# Editing a minibinder against an AraC/XylS-type domain

Let's begin with a histidine. It sits on a target helix, right beside an arginine, and its ring offers a partner both a flat face to rest on and nitrogens for hydrogen bonding. It belongs to an HTH araC/xylS-type domain-containing protein from Skermanella aerolata.

Here is the target sequence: MKQAGGLLNDVTVPTLGVDEMDPPPARGGLAPWQERRAKELMSTHLARQIPLALVAGECRLSVSHFARSFKQCTGKPPHRWLLENRVERAKELLLDPGTSLAEVALDCGFSDQSHFTRVFSRTVGTSPGTWRRIRLQRRPHGCGSSSQSTLCFDNQAVA

And here is our starting minibinder, 85 residues long: LEEIYEDMLDFLEYLEEQIEYLSGALGRAQRQLAAAGFDSPELIAEIESLRAQIAALRRAYRRLRRRARRYRRRIIYYRRRRGRR

Folding the sequences together gives this model.
């Protein structure tokens, strides 16, 4: 089947109809409007679970085509791109000492603090608690009006 | 063929993250139900829904993992049959 199609002109541009699916897009992956729309949808839904099928549908692609094309454009699959963006959002929230690690995790779309810590550590190279401590030590003292920082930092400042 | 295999590995990773997310959500709902003295029909329904979703994702994960293993064996087979060094 594929042998007959693939053997006809192997020295030319190969046919990418593997598994009888449509050929993938050319190098470069997504059209600019598709990349923009996908990133918009995922960025506005960091705190929620968004199905990849919904994002792919907005780009008028199947899930498999979307994931492949997105990876070609950005260098990573969509779910990993999403997790990394959640981590970046988490860094912003971590700078507020009034927000607990558990709250940051839920606000960034992680199911619990353990899940958040695992992904953050894998992505950043240090735990969110340690990362926060180091960053807050660099900031000027007296972060203005504190709100819930005392409750958040009691465990962190016990040393 | 290798490209397809890598796409399968990426999707397996995606399914693992979804299962991990739902498992954490299930744990939260179970703790909330216990704190409510097991008297929350809303939490009971949420727990049942989460369990069903996790089961469905685990089935999809196993099916995809089997397919990915078949593709991996095909890649190894083709490399040997091609005689490339």
């Amino acid at each position: 089947m594929k042998q007959a199609g693939g053997l006809l002109n192997d020295v030319t541009v190969p046919t990418l109809g593997v598994d009888e699916m449509d050929p993938p897009p050319a190098r470069g992956g997504l059209a600019p409007w598709q990349e923009r729309r996908a990133k918009e949808l995922m960025s506005t839904h960091l705190a929620r679970q968004i199905p990849l099928a919904l994002v792919a549908g907005e780009c008028r692609l199947s899930v498999s085509h979307f994931a492949r094309s997105f990876k070609q454009c950005t260098g990573k699959p969509p779910h990993r791109w999403l997790l990394e963006n959640r981590v970046e959002r988490a860094k912003e929230l971590l700078l507020d000492p009034g927000t607990s690690l558990a709250e940051v995790a839920l606000d960034c779309g992680f199911s619990d603090q353990s899940h958040f810590t695992r992904v953050f550590s894998r992505t950043v190279g240090t735990s969110p608690g340690t990362w926060r401590r180091i960053r807050l030590q660099r900031r000027p003292h007296g972060c203005g009006s504190s709100s819930q920082s005392t409750l958040c930092f009691d465990n962190q400042a016990v040393a | 063929l290798e490209e397809i295999y890598e796409d399968m590995l990426d999707f397996l990773e995606y399914l693992e993250e979804q299962i991990e997310y739902l498992s954490g959500a299930l744990g939260r709902a179970q703790r909330q139900l216990a704190a409510a003295g097991f008297d929350s029909p809303e939490l009971i329904a949420e727990i049942e829904s989460l369990r069903a979703q996790i089961a469905a994702l685990r089935r999809a994960y196993r099916r995809l993992r089997r397919r990915a293993r078949r593709y991996r064996r095909r890649i190894i087979y083709y490399r040997r049959r091609r005689g490339r060094r």

Every structure and outcome you will meet is computed, and none is measured.

Our histidine is the target's H79, and the binder's first helix lies across it. We compare each mutant with the template, meaning the best design so far. All edits are in the binder.

## D to E at position 10, E to R at position 13

The binder's D10 forms a salt bridge with target K71 and rests on P77. Its E13 packs against and hydrogen-bonds to target H79, and pairs with R80.

This mutant is a far poorer predicted binder, with no reliable placement on the target. Arginine plausibly repels target R80, though the longer acid at position 10 may also fit badly.

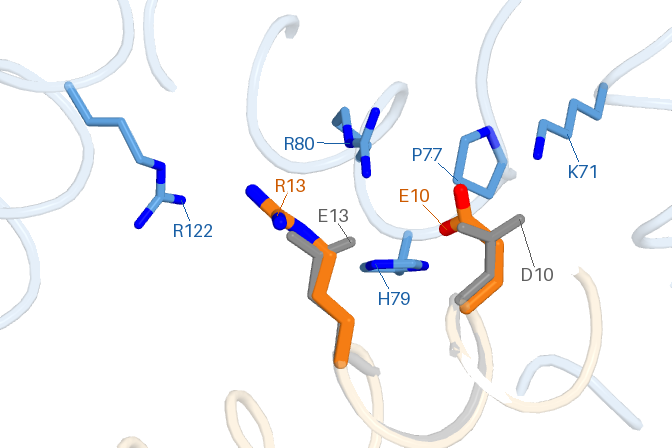
The edits at positions 10 and 13 are laid onto the template's pose, with old side chains gray, new ones orange, and target residues including K71, H79 and R80 blue. Dashes in these pictures mark polar contacts in a single prediction; the discussion ignores those that don't recur across predictions.

## E to L at position 20, Y to F at position 71

Binder E20 lies against target H115 and pairs with R118. Binder Y71, on the second helix, has no lasting target contact.

We get a poorer predicted binder. The pose shifts, and L20 only grazes H115 and R118. Losing the charge pair is the likely cost, since position 71 stays off the interface.

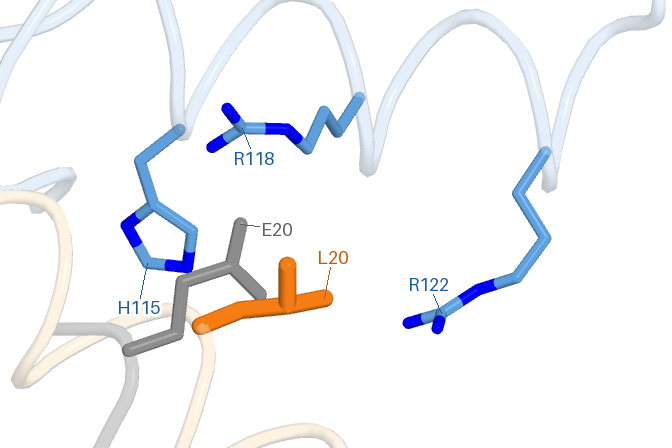
E to L at position 20 appears beside target H115, R118 and R122.

## E to Q at position 13, Y to H at position 71

Recall that binder E13 engages target H79 and R80, while Y71 has no steady partner there.

The result is a poorer predicted binder. In a shifted pose, Q13 still rests on H79, and binder A60 meets target V13, but position 13 loses its hydrogen bond and salt bridge. Glutamine is about glutamate's size, which suggests that the charge matters.

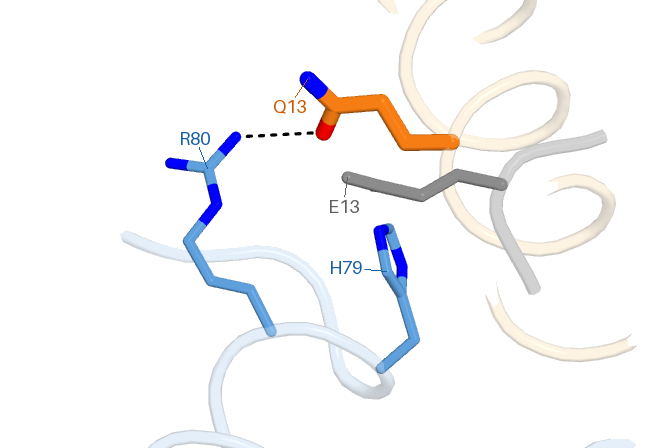
E to Q at position 13 is shown with target H79 and R80.

## E to W at position 3, Y to R at position 21

Binder E3 makes no steady contact. Y21 lies against the target's loop residues Q49, F110 and S111, with a backbone hydrogen bond to S111.

Together the edits give a much poorer predicted binder, without a trustworthy pose. Perhaps flexible, charged arginine cannot replace the ring's packing, although we cannot exclude an effect of the tryptophan.

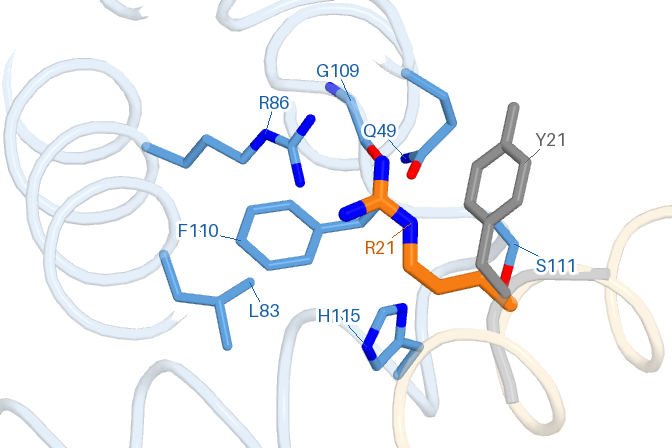
Y to R at position 21 is overlaid on the template's pose near target Q49, F110 and S111.

## G to Y at position 24, F to G at position 38

Binder G24 just brushes target S111 and D112. F38, in a binder loop, has no regular contact with the target.

This is a better predicted binder, and it becomes the template with both edits. Y24 settles against target S114, H115 and R118. As the pose shifts, binder E20 gains a salt bridge to target R122, binder R31 pairs with target D112, and binder E17 leaves target L83. The ring probably fills space that glycine leaves empty, but the loop edit may contribute too.

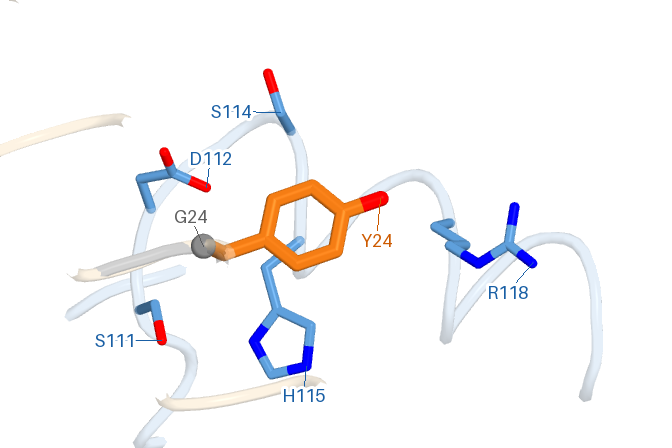
G to Y at position 24 is shown near target S114, H115 and R118, with the old binder laid onto the new pose.

## D to S at position 7, A to E at position 56

Binder D7, which pairs with target R68 in the starting design, only skims it in this template. A56, on the second helix, has no steady contact.

As a predicted binder, the mutant is about level with the template, which we keep. The pose shifts, and S7 also skims R68. So light a contact may leave little to lose.

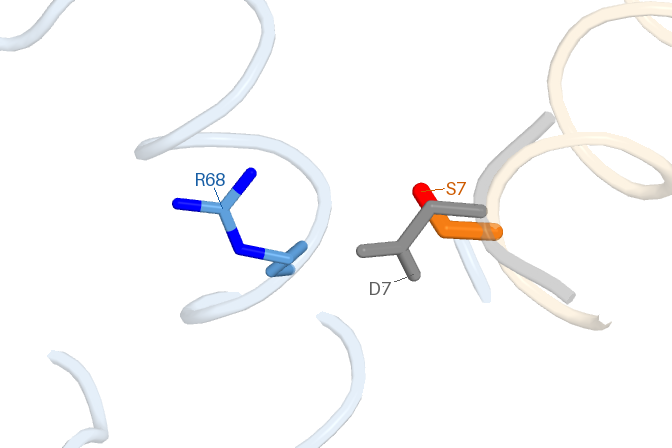
D to S at position 7 appears beside target R68.

## D to Q at position 10, Y to L at position 21

Binder D10 pairs with target K71 and leans on P77. Y21 now packs against target Q49, S111 and H115, keeping its backbone hydrogen bond.

Here we have a far poorer predicted binder, and no dependable pose to inspect. Removing the charge, the aromatic ring or both could account for it.

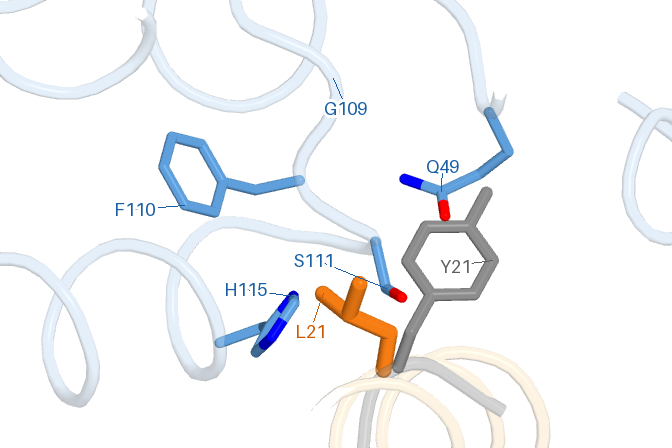
Y to L at position 21 is laid onto the template's pose near target Q49, S111 and H115.

## E to S at position 17, R to H at position 63

Binder E17 rests against target H79, while R63, on the binder's second helix, grazes target V11.

The mutant proves a much poorer predicted binder and cannot be placed with confidence. Serine may be too short to reach H79, but these modest contacts do not readily explain so large a drop.

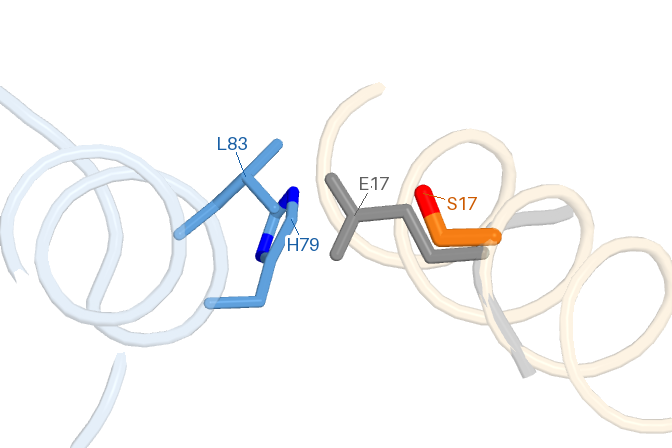
E to S at position 17 is overlaid on the template's pose beside target H79 and L83.

## D to R at position 10, Y to Q at position 24

Binder D10 meets target K71 and P77, and Y24 covers target S114, H115 and R118.

Replacing them yields a far poorer predicted binder whose pose is uncertain. Arginine would put positive charge near the target's lysine, and glutamine lacks tyrosine's broad face. Either could be responsible.

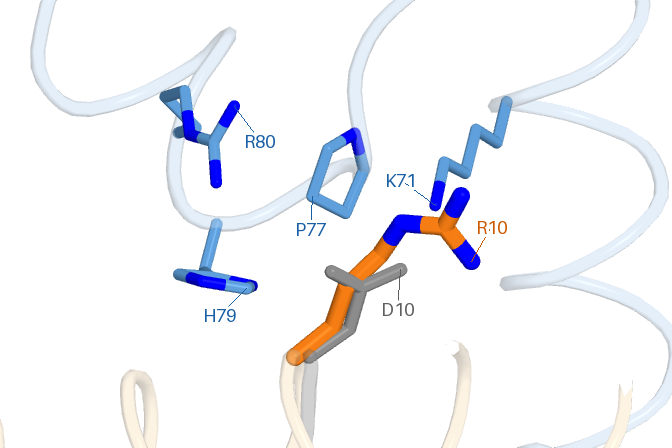
D to R at position 10 is laid onto the template's pose near target K71, P77 and R80.

## Y to V at position 21, E to Q at position 46

Binder Y21 touches target Q49, S111 and H115. E46, on the second helix, has no lasting contact.

This mutant is a far poorer predicted binder. V21 still reaches Q49 and H115 and keeps the backbone hydrogen bond to S111, while binder D7 now packs against target R68. Packing on S111 is gone, though. The hydrogen bond seems insufficient without the ring, although the edit at position 46 is not tested alone.

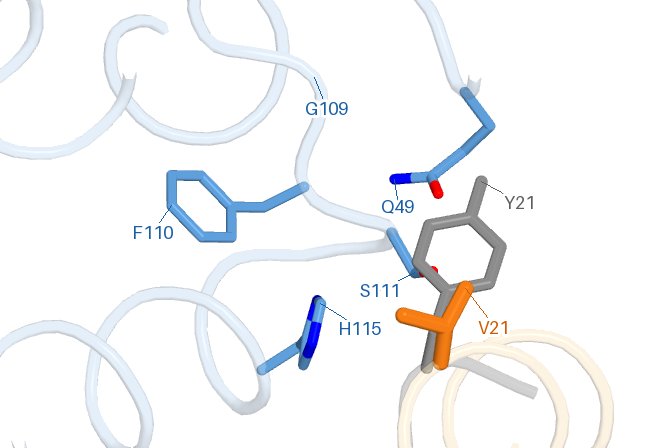
Y to V at position 21 appears with target Q49, S111 and H115.

## D to G at position 10, Y to D at position 21

Again, binder D10 sits at target K71 and P77, and Y21 at target Q49, S111 and H115.

What comes back is a much poorer predicted binder with no convincing pose. Glycine removes the salt-bridging group and can loosen a helix, while aspartate offers little packing surface. Both may hurt.

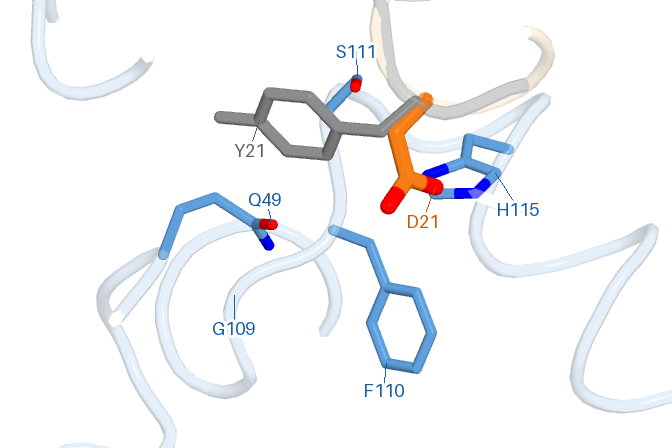
Y to D at position 21 is overlaid on the template's pose near target Q49, S111 and H115.

## D to K at position 7, A to V at position 25

Both binder residues make only glancing contact, D7 with target R68 and A25 with target S111.

The pair produces a far poorer predicted binder, lacking a reliable pose. Since serine is tolerated at position 7, merely losing the acid is an unlikely cause. Lysine may repel R68, or branched valine may crowd the target's loop or strain the binder's helix.

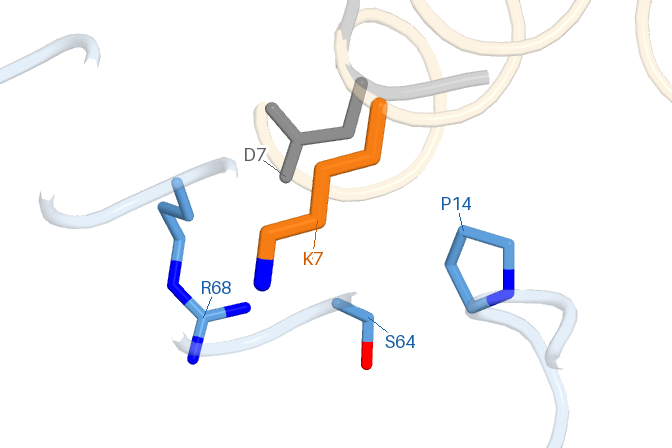
D to K at position 7 is laid onto the template's pose beside target P14, S64 and R68.

## E to I at position 13, Y to A at position 24

Binder E13 bonds to target H79 and R80, and Y24 lies over target S114, H115 and R118.

We find a much poorer predicted binder, with its placement unresolved. Isoleucine cannot make glutamate's polar contacts, and alanine lacks tyrosine's reach, so both patches probably suffer.

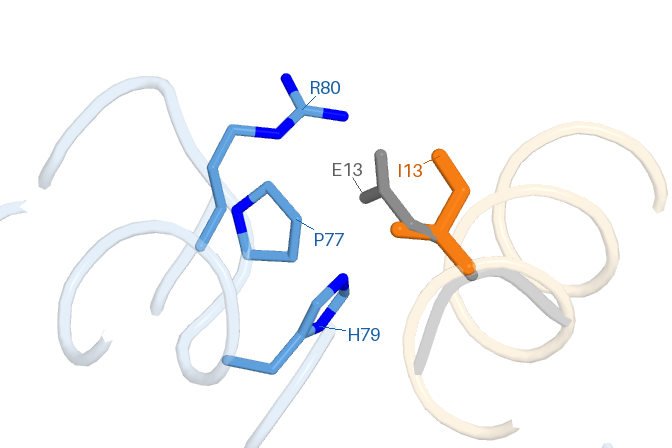
E to I at position 13 is overlaid on the template's pose near target P77, H79 and R80.

## L to F at position 15, E to A at position 42

Neither L15, on the binder's first helix, nor E42, on its second, touches the target steadily.

The outcome is a better predicted binder, and both edits pass into the new template. The pose shifts, with F15 resting on target L16 and A42 still making no steady contact. Added hydrophobic packing is a reasonable explanation, although we cannot separate the two edits.

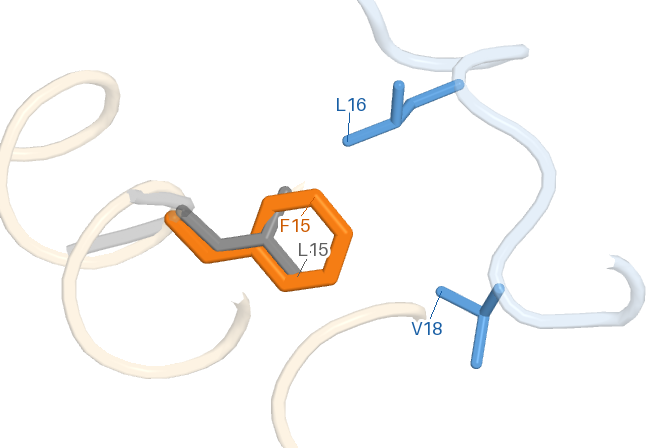
L to F at position 15 is shown near target L16 and V18, with the old binder laid onto the new pose.

## E to K at position 13, F to P at position 15

Binder E13 still engages target H79 and R80, and F15 lies against target L16.

Compared with the template, this is a far poorer predicted binder, and no credible pose emerges. Lysine likely repels R80, while proline both removes the aromatic ring and may kink the binding helix.

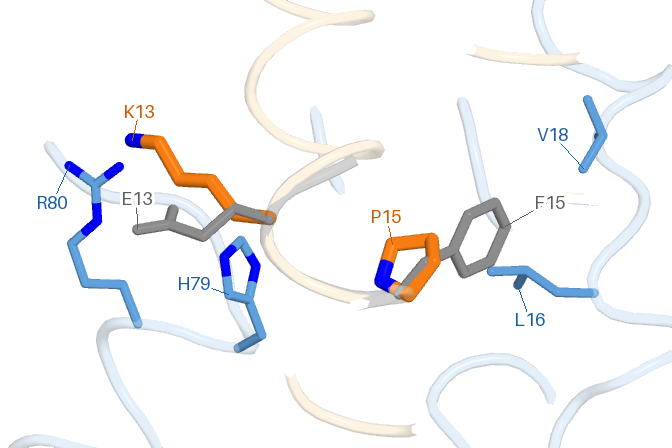
The edits at positions 13 and 15 are laid onto the template's pose with target L16, V18, H79 and R80.

## F to Y at position 11, Y to W at position 21

Binder F11 nestles among target L16, V63, S64 and A67. Y21 packs against target Q49, S111 and H115, with its backbone hydrogen bond to S111.

This mutant turns out a much poorer predicted binder. Y11 now touches target G17, M21 and S64, hydrogen-bonding to the S64 backbone. W21 meets target Q49, R86, G109, F110 and H115, but loses S111. The added hydroxyl may suit the nonpolar patch poorly, and tryptophan may be too bulky to sit as tyrosine does. New contacts need not make up for old ones.

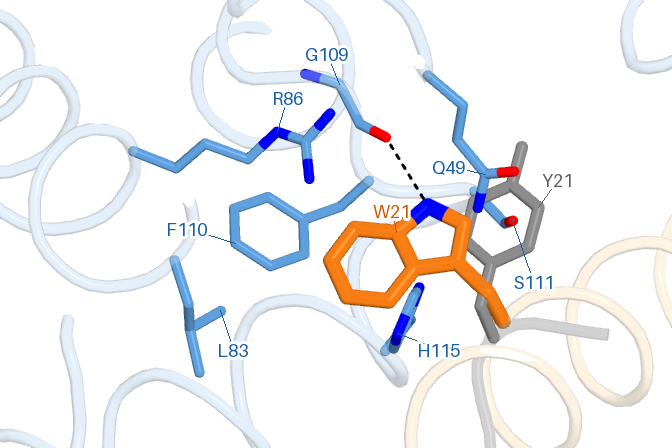
Y to W at position 21 appears with target Q49, R86, F110, S111 and H115.

## What this target wants

The best design overall carries L to F at position 15, G to Y at position 24, F to G at position 38 and E to A at position 42. It is a far better predicted binder than the start, with a confidently modelled interface.

Here is its sequence: LEEIYEDMLDFLEYFEEQIEYLSYALGRAQRQLAAAGGDSPALIAEIESLRAQIAALRRAYRRLRRRARRYRRRIIYYRRRRGRR

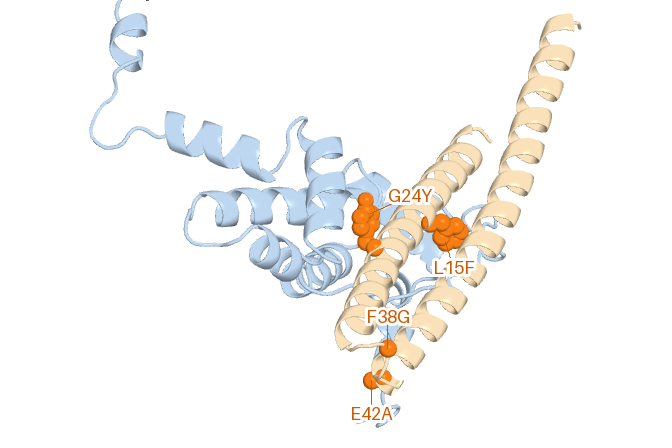
The whole final complex shows the target in pale blue and the binder in pale orange, with side chains that differ from the start as orange spheres.

So what should you take home? The predictions favor a first helix that combines acids with aromatic rings. Binder D10 pairs with target K71 and R80, E13 engages target H79 and R80, and E20 pairs with target R118 and R122. Binder Y14 and E17 also rest on our histidine, though Y14 is never edited. Toward the edges, binder D7 pairs with target R68 but appears replaceable by serine, while binder R28 and R31 reach the target's S111 backbone and D112, respectively.

Among the rings, the predictions favor phenylalanine at positions 11 and 15, around target L16, and tyrosine at positions 21 and 24, around target H115. Every mutant replacing Y21 fares far worse, even with tryptophan.

They disfavor positive charge at positions 7, 10 and 13, loss of the acids at 10, 13, 17 and 20, smaller side chains at 21 and 24, and proline within the binding helix. Because the edits always come in pairs, treat each single-position preference as an inference, best supported where several mutants agree.